Fitting a minibinder to an acyl-CoA thioesterase

The chemical problem at this site is a mixed surface. Strands, helices and loops lie close together, and oily side chains sit among charged and polar ones. A binder can gain by covering the oily groups, but every polar group it takes out of water needs a new partner. Our target is an acyl-CoA thioesterase from Arcobacteraceae, and our binder is a miniprotein of 64 residues.

The target sequence is: MAKEKRDLPTKVKLTMLMTPSMANFSGVNVHGGEILKLLDQVAYACATQYCKTYVVTLSSDLVLFKNPIKVGSLVTFKAKINYTGTTSMEIGIKVISTDVKTKEKIHTNTCYFTMISVDENMKPKPVPKYIPITKKEKQRYKGALKRRKFRENLQNKS

The starting binder is: SKLEVSVDDGIRITFSLDDEDGWVQIKVSQSEGATSSDLEKMLKEFVKPVKKFFEFVKKERKKK

Predicted structure:
């Protein structure tokens, strides 16, 4: 049995220029809805390349837009597998906006998506088990477990 | 290595391996008028072929 778990892609970054067509009413800032859609798409790309199936979004954690993203900025979405359940994957996404003139980088947010692997009939399908290797990967894995337990406790009303 | 895919309506995707940290890198260039909905269709249709490409590149590196 090869070490394919260690060779499975677990990290995707998507870099995209924010164009005027993505602007909100101000004309200067990117519409929050465009950013939310891109976040879901990056989560999909990260999850589907890992598990090799179609995936659907089960949930996302709160997304806070602390700093507006400006039209004309180069935005990088850095997505990583944090954790796998049997058919689920938590994707952590870090968003960095770069001003192309000044080269200033702003970390605008980090968010977490739970994605479910599905078959052609939209039924959940098992995913390869993610094994964290580095100290940072283990920390992200532990954080994902805490978030999962918190969500489970909310569902168990007491 | 690098793979470039063109999609209609002015969307171009470039896929590459970031050698330093093992990132699969996706760069999207879009012309005026393209939206995130166009990107969604593109990503769902093309991510699998790109993943196969990077798996191939990794296998070629392991041959040494």

All the structures and binding effects here are computed, and none is measured. At each step, a script makes one or more replacements in the template, meaning the best binder up to that point. We begin with a design that cannot be placed reliably on the target.

Step 1 is E55P, and it ranks level with the template. Proline usually disturbs a helix such as the one holding binder position 55, but neither version has a dependable pose in which to judge that. We keep the starting design.

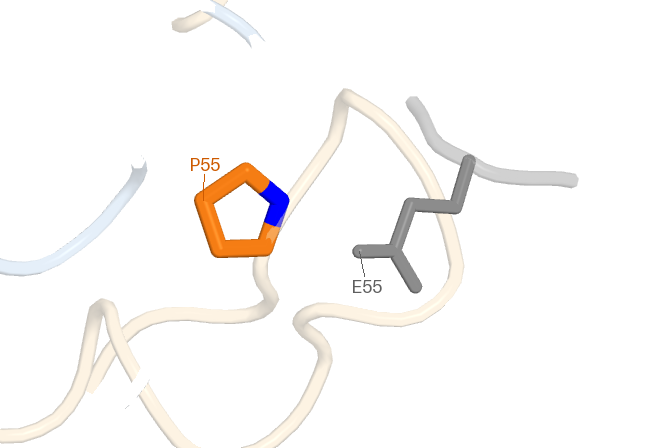
E55P, with the old binder laid onto the new pose and no target residue near enough to draw; close-ups show the old side chain in gray, the new one in orange and target residues in blue. Each close-up shows one of several predicted models, with close polar atoms joined by dashes; the discussion ignores those that don't recur across predictions.

In step 2, I26V+K44A ranks worse. Both replacements shorten a side chain, one in the binder's third strand and one in its helix. The placement remains uncertain, so contacts cannot explain the decline, and we drop the pair.

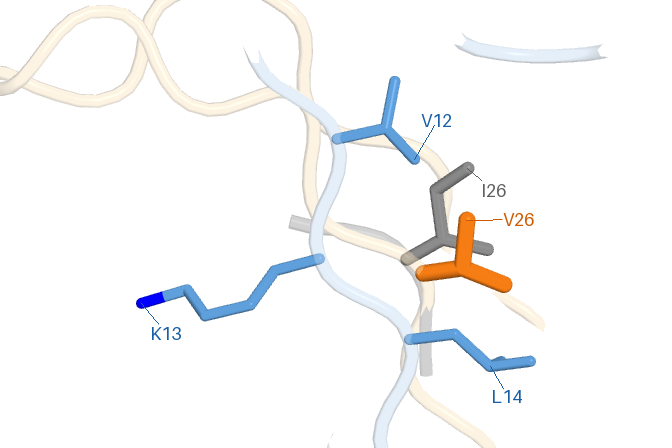
I26V, shown with target Val12, Lys13 and Leu14.

Step 3, I26L+Q30N, is predicted to be damaging and is discarded. These are conservative changes in the third strand, although both new residues generally suit strands less well. With no trustworthy complex, that explanation is only a guess.

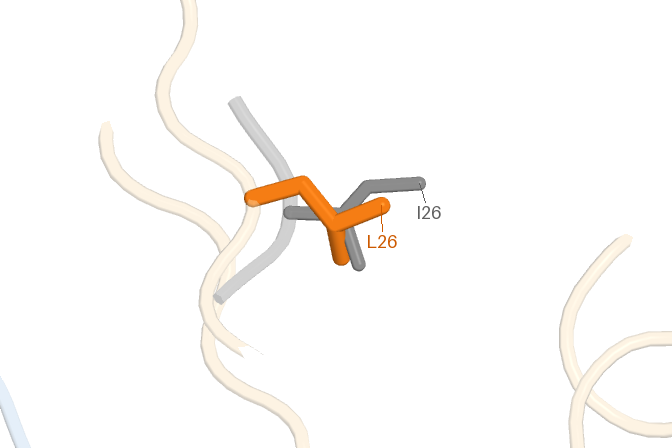
I26L, with the old binder laid onto the new pose and no target residue close enough to draw.

K44R+K51L, in step 4, is predicted to be tolerated, with no real gain. The binder's helix keeps one positive charge and trades another for a hydrocarbon, yet the design still finds no definite position. The template stands.

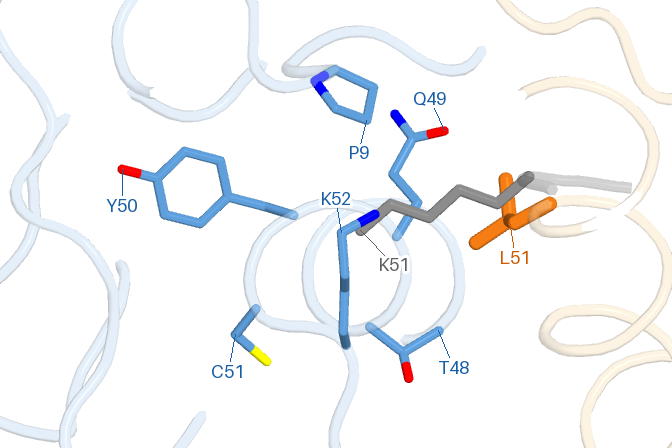
K51L, shown with target Pro9, Thr48, Gln49, Tyr50, Cys51 and Lys52.

With D21T in step 5, the design ranks worse. A binder loop loses a negative charge, but there is no reliable interface to tell us why that matters. Binder Asp21 stays.

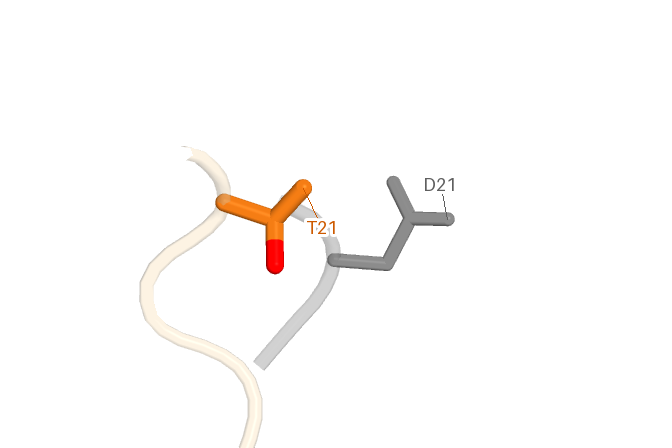
D21T, with the old binder laid onto the new pose and no target residue within drawing range.

Step 6 brings V24T, which is predicted to be advantageous, and the binder now settles into a credible pose. The backbone of binder Thr24, in the third strand, hydrogen-bonds to the backbone of target Lys11 and Lys13, as neighboring strands do in a sheet. Its side chain hydrogen-bonds to target Gln49. Threonine keeps valine's branched, strand-friendly shape while adding a hydroxyl, and that extra polar group plausibly helps fix the alignment of the strands. This becomes the template.

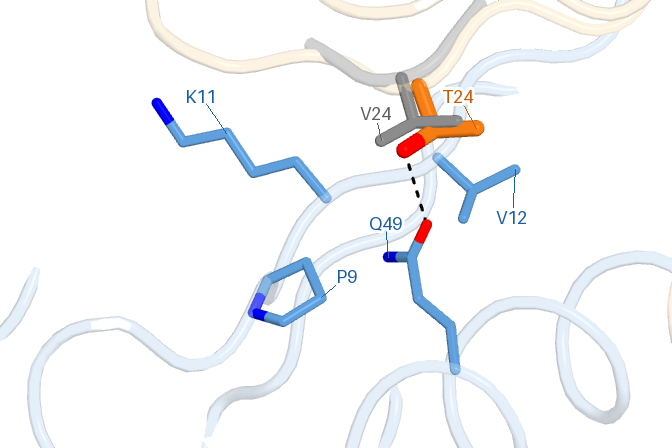
V24T, shown with target Pro9, Lys11, Val12 and Gln49.

In step 7, Q30E ranks worse and the pose becomes uncertain again. Binder Gln30, farther along the same strand, only grazes target Thr19. Glutamate is almost the same size, so the likely trouble is a charge that this spot cannot compensate. We leave it behind.

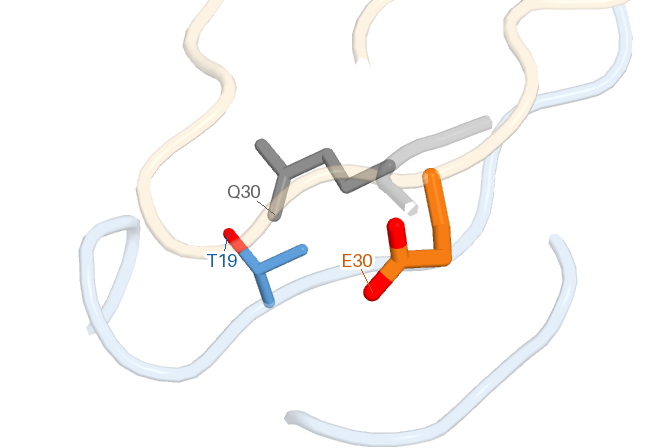
Q30E, shown with target Thr19.

K27D+P49A ranks better in step 8, and both replacements go forward. Binder position 27 brushes target Thr15 as either lysine or aspartate, and position 49 makes no lasting contact in either form. The differences lie elsewhere: binder Val50 now rests against target Tyr44, while binder Arg61 loses a hydrogen bond to the backbone of target Asp7. Removing proline may let the helix sit more regularly, but we cannot separate that from the charge reversal.

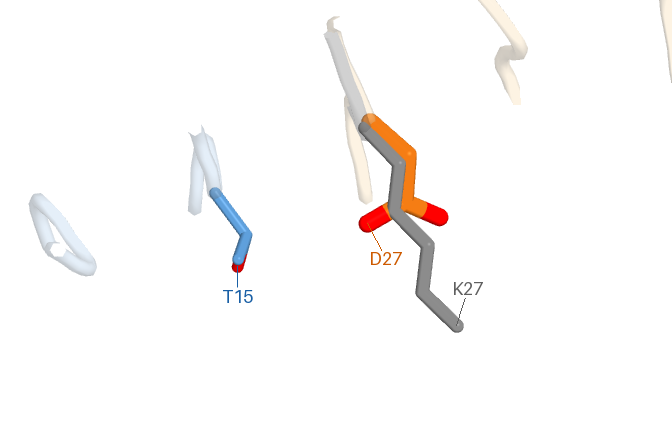
K27D, shown with target Thr15.

Step 9, E32Y+L43M, is predicted to be advantageous and gives us a new template. Binder Glu32, in a loop, has no persistent partner, whereas tyrosine lies against target Pro20 and Gly72, a natural setting for a flat ring. In the helix, binder Met43 keeps leucine's contacts with target Lys37 and Gln41, reaches Leu38 too, and hydrogen-bonds through its backbone to Gln41. The backbone of binder Ala34 also gains a hydrogen bond to target Ser21. Either replacement, or both, could account for the improvement.

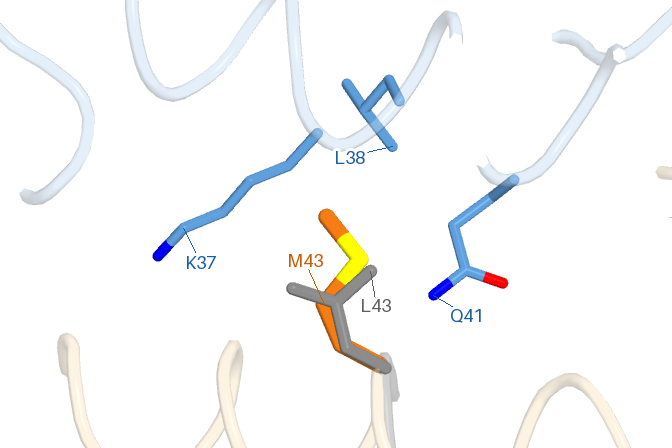
L43M, shown with target Lys37, Leu38 and Gln41.

For step 10 we have D27S+L39E, which ranks far worse and leaves the binder without a reliable placement. Binder Asp27 has only a glancing contact with target Thr15 to lose, but Leu39, in the helix, sits against target Met22. Putting a carboxylate into that oily contact is the more likely cause, though neither change is tested alone. Both are rejected.

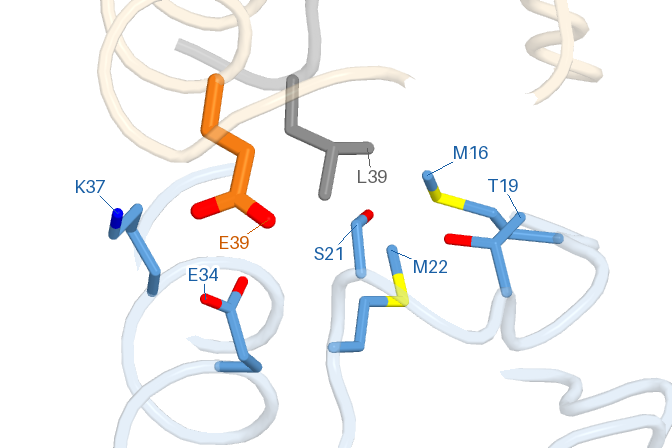
L39E, shown with target Met16, Thr19, Ser21, Met22, Glu34 and Lys37.

M42F, in step 11, is predicted to be damaging. Binder Met42 nestles against target Met16, while phenylalanine gives up that contact and merely skims target Leu38. Neighboring binder Met43 also loses its backbone hydrogen bond to target Gln41. Being hydrophobic is apparently not enough here, and a rigid ring may not fit where a flexible chain does. We keep methionine.

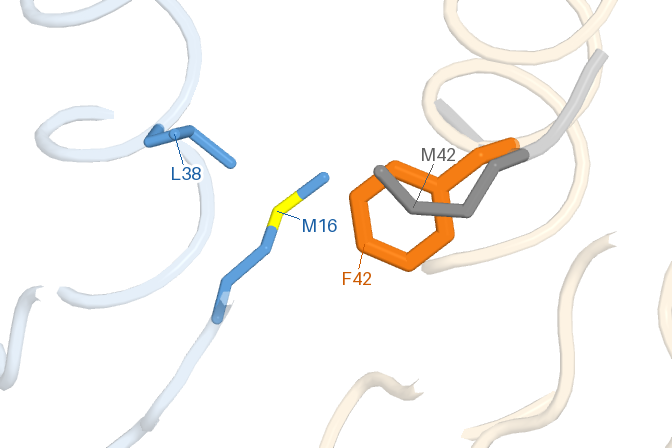
M42F, shown with target Met16 and Leu38.

Step 12 makes Q25T+Q30V, and the design ranks better. Binder position 25 leans on target Lys13 both before and after. At position 30, glutamine lies against target Thr19 in the template, whereas valine meets Met16. Both new residues favor strands, and valine offers a nonpolar partner to methionine, so either effect may contribute. We adopt the pair.

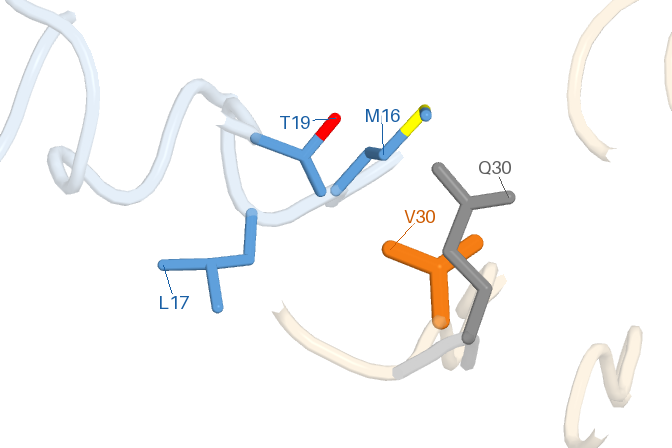
Q30V, shown with target Met16, Leu17 and Thr19.

In step 13, D19E+V50F leaves the ranking essentially unchanged. Binder loop position 19 has no regular partner with either acid. In the helix, binder Val50 touches target Tyr44 and Ala45, while phenylalanine keeps Ala45 and exchanges Tyr44 for Thr48 and Gln49. Binder Tyr32 also loses target Gly72. The gains and losses may simply cancel, and the template stays.

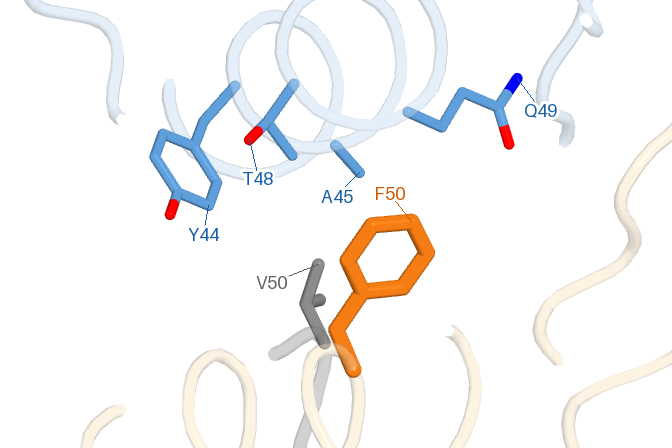
V50F, shown with target Tyr44, Ala45, Thr48 and Gln49.

T24I+M42K, in step 14, is predicted to be severely damaging, and no dependable pose survives. In the template, binder Thr24 pairs with the target strand, touches target Val12 and hydrogen-bonds to Gln49. Isoleucine, like the original valine, lacks the hydroxyl for that last bond. Meanwhile lysine brings a charge to where binder Met42 meets target Met16. Either could be responsible, and we keep neither.

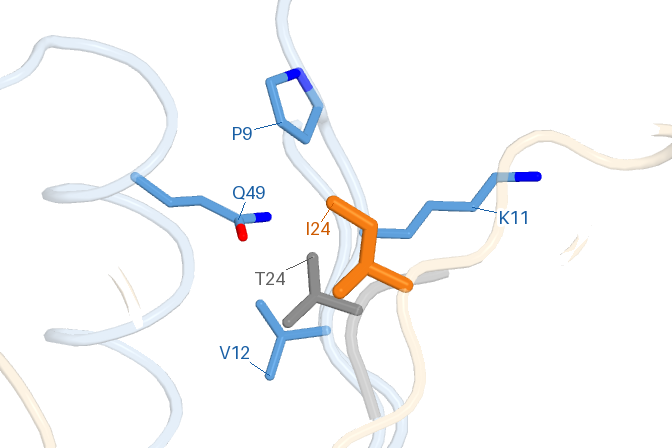
T24I, shown with target Pro9, Lys11, Val12 and Gln49.

Step 15 puts two rings on the third strand with T25Y+V28F, and is predicted to be tolerated, without benefit. Binder Tyr25 contacts target Lys13, as threonine does. Binder Phe28 retains valine's contacts with target Leu14 and Met16 and its backbone pairing with Thr15, and extends to Leu38. However, binder Val30 comes away from target Met16, and binder Met43 from Lys37 and Gln41. The added bulk seems to displace its neighbors, and the template is unchanged.

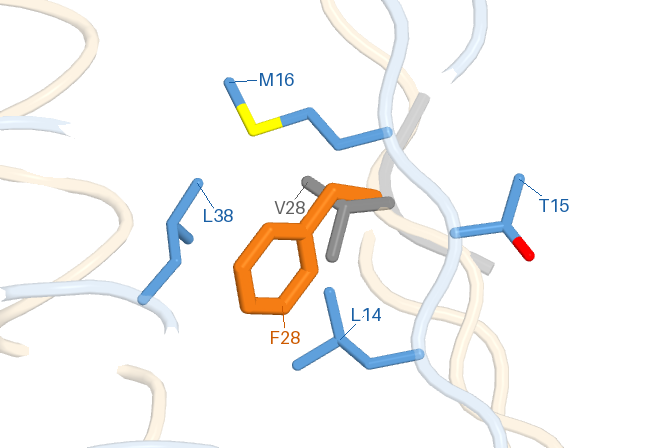
V28F, shown with target Leu14, Thr15, Met16 and Leu38.

With G22E+F46H in step 16, the design ranks far worse and its placement becomes unreliable. Binder Gly22, in the third strand, lightly touches target Lys11, while Phe46 in the helix fits against target Leu14, Gln41 and Ala45. The more polar histidine probably suits that largely nonpolar recess poorly, and glycine may allow a backbone shape that glutamate resists. We cannot divide the blame, and both are dropped.

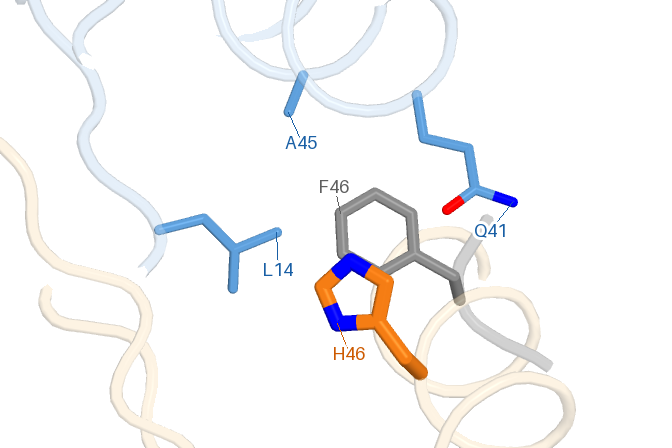
F46H, shown with target Leu14, Gln41 and Ala45.

Step 17, S31Q+K51I, ranks on a par with the template and is not adopted. Binder loop position 31 still just grazes target Thr19, and helix position 51 still just grazes target Tyr44. Binder Thr24 gains some packing against target Gln49, but the replaced residues appear too peripheral to matter much.

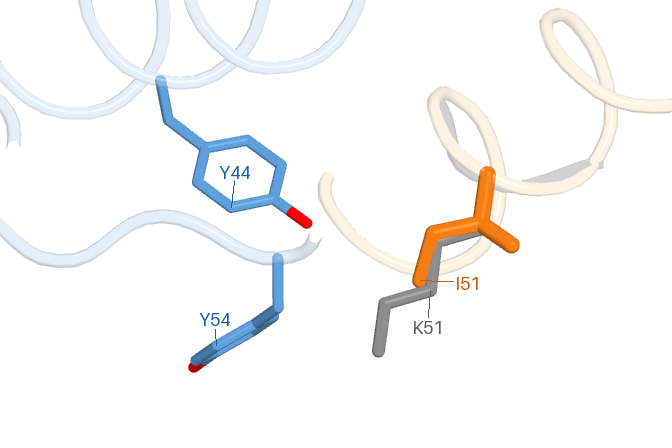
K51I, shown with target Tyr44 and Tyr54.

In step 18, L39I+K51L ranks better and is kept. Binder Ile39 preserves leucine's contact with target Met22, and Leu51, like lysine, only brushes target Tyr44. Binder Ser36 gains a hydrogen bond to the backbone of target Ser21. The different branching at position 39 may reseat this end of the helix, but that is an inference, and the pair shares the credit.

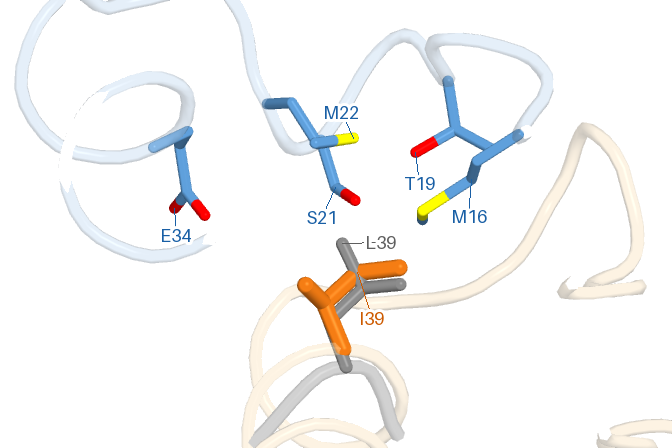
L39I, shown with target Met16, Thr19, Ser21, Met22 and Glu34.

That design is the best overall. It carries V24T+Q25T+K27D+Q30V+E32Y+L39I+L43M+P49A+K51L, ranks far better than the start, and has a confidently predicted interface.

Its sequence is: SKLEVSVDDGIRITFSLDDEDGWTTIDVSVSYGATSSDIEKMMKEFVKAVLKFFEFVKKERKKK

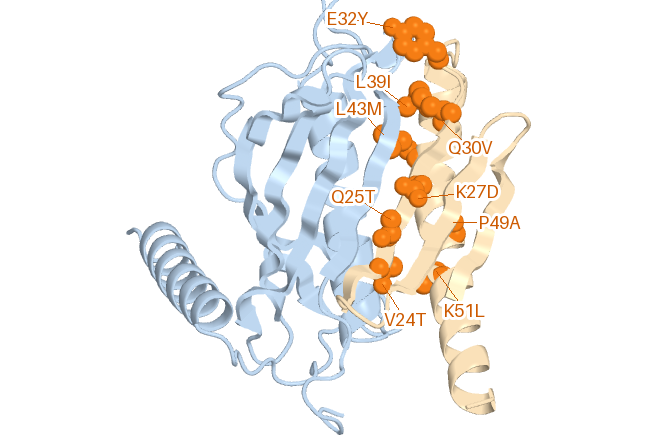
The final complex, with the target in pale blue, the binder in pale orange and side chains that differ from the start as orange spheres.

So what does this target want? The predictions favor a binder strand that pairs, backbone to backbone, with target Lys11, Lys13 and Thr15. Binder position 24 does best as threonine, whose hydroxyl reaches target Gln49. Branched hydrophobic residues at binder positions 26, 28 and 30 cover target Val12, Leu14 and Met16, while binder Trp23 spreads over target Lys11 through Lys13, Lys78 and Lys80. In the following loop, the favored design sets binder Tyr32 against target Leu17, Thr19, Pro20 and Gly72, with binder Ala34 and Ser36 hydrogen-bonding to target Ser21.

Beside that strand, the predictions favor a helix with a nonpolar face. It offers an aliphatic residue at binder position 39 for target Met22, flexible methionines at 42 and 43 for target Met16 and for Lys37, Leu38 and Gln41, phenylalanine at 46 for target Leu14, Gln41 and Ala45, and valines at 47 and 50 for target Tyr44 and Ala45. They argue against a negative charge at binder position 30 and a phenylalanine at 42. Less directly, since the evidence comes from paired replacements, they discourage charged or polar residues at 39, 42 and 46, and losing the hydroxyl at 24. Larger rings at 25, 28 and 50 bring no predicted gain in the pairs tried, so fit appears to count for more than bulk.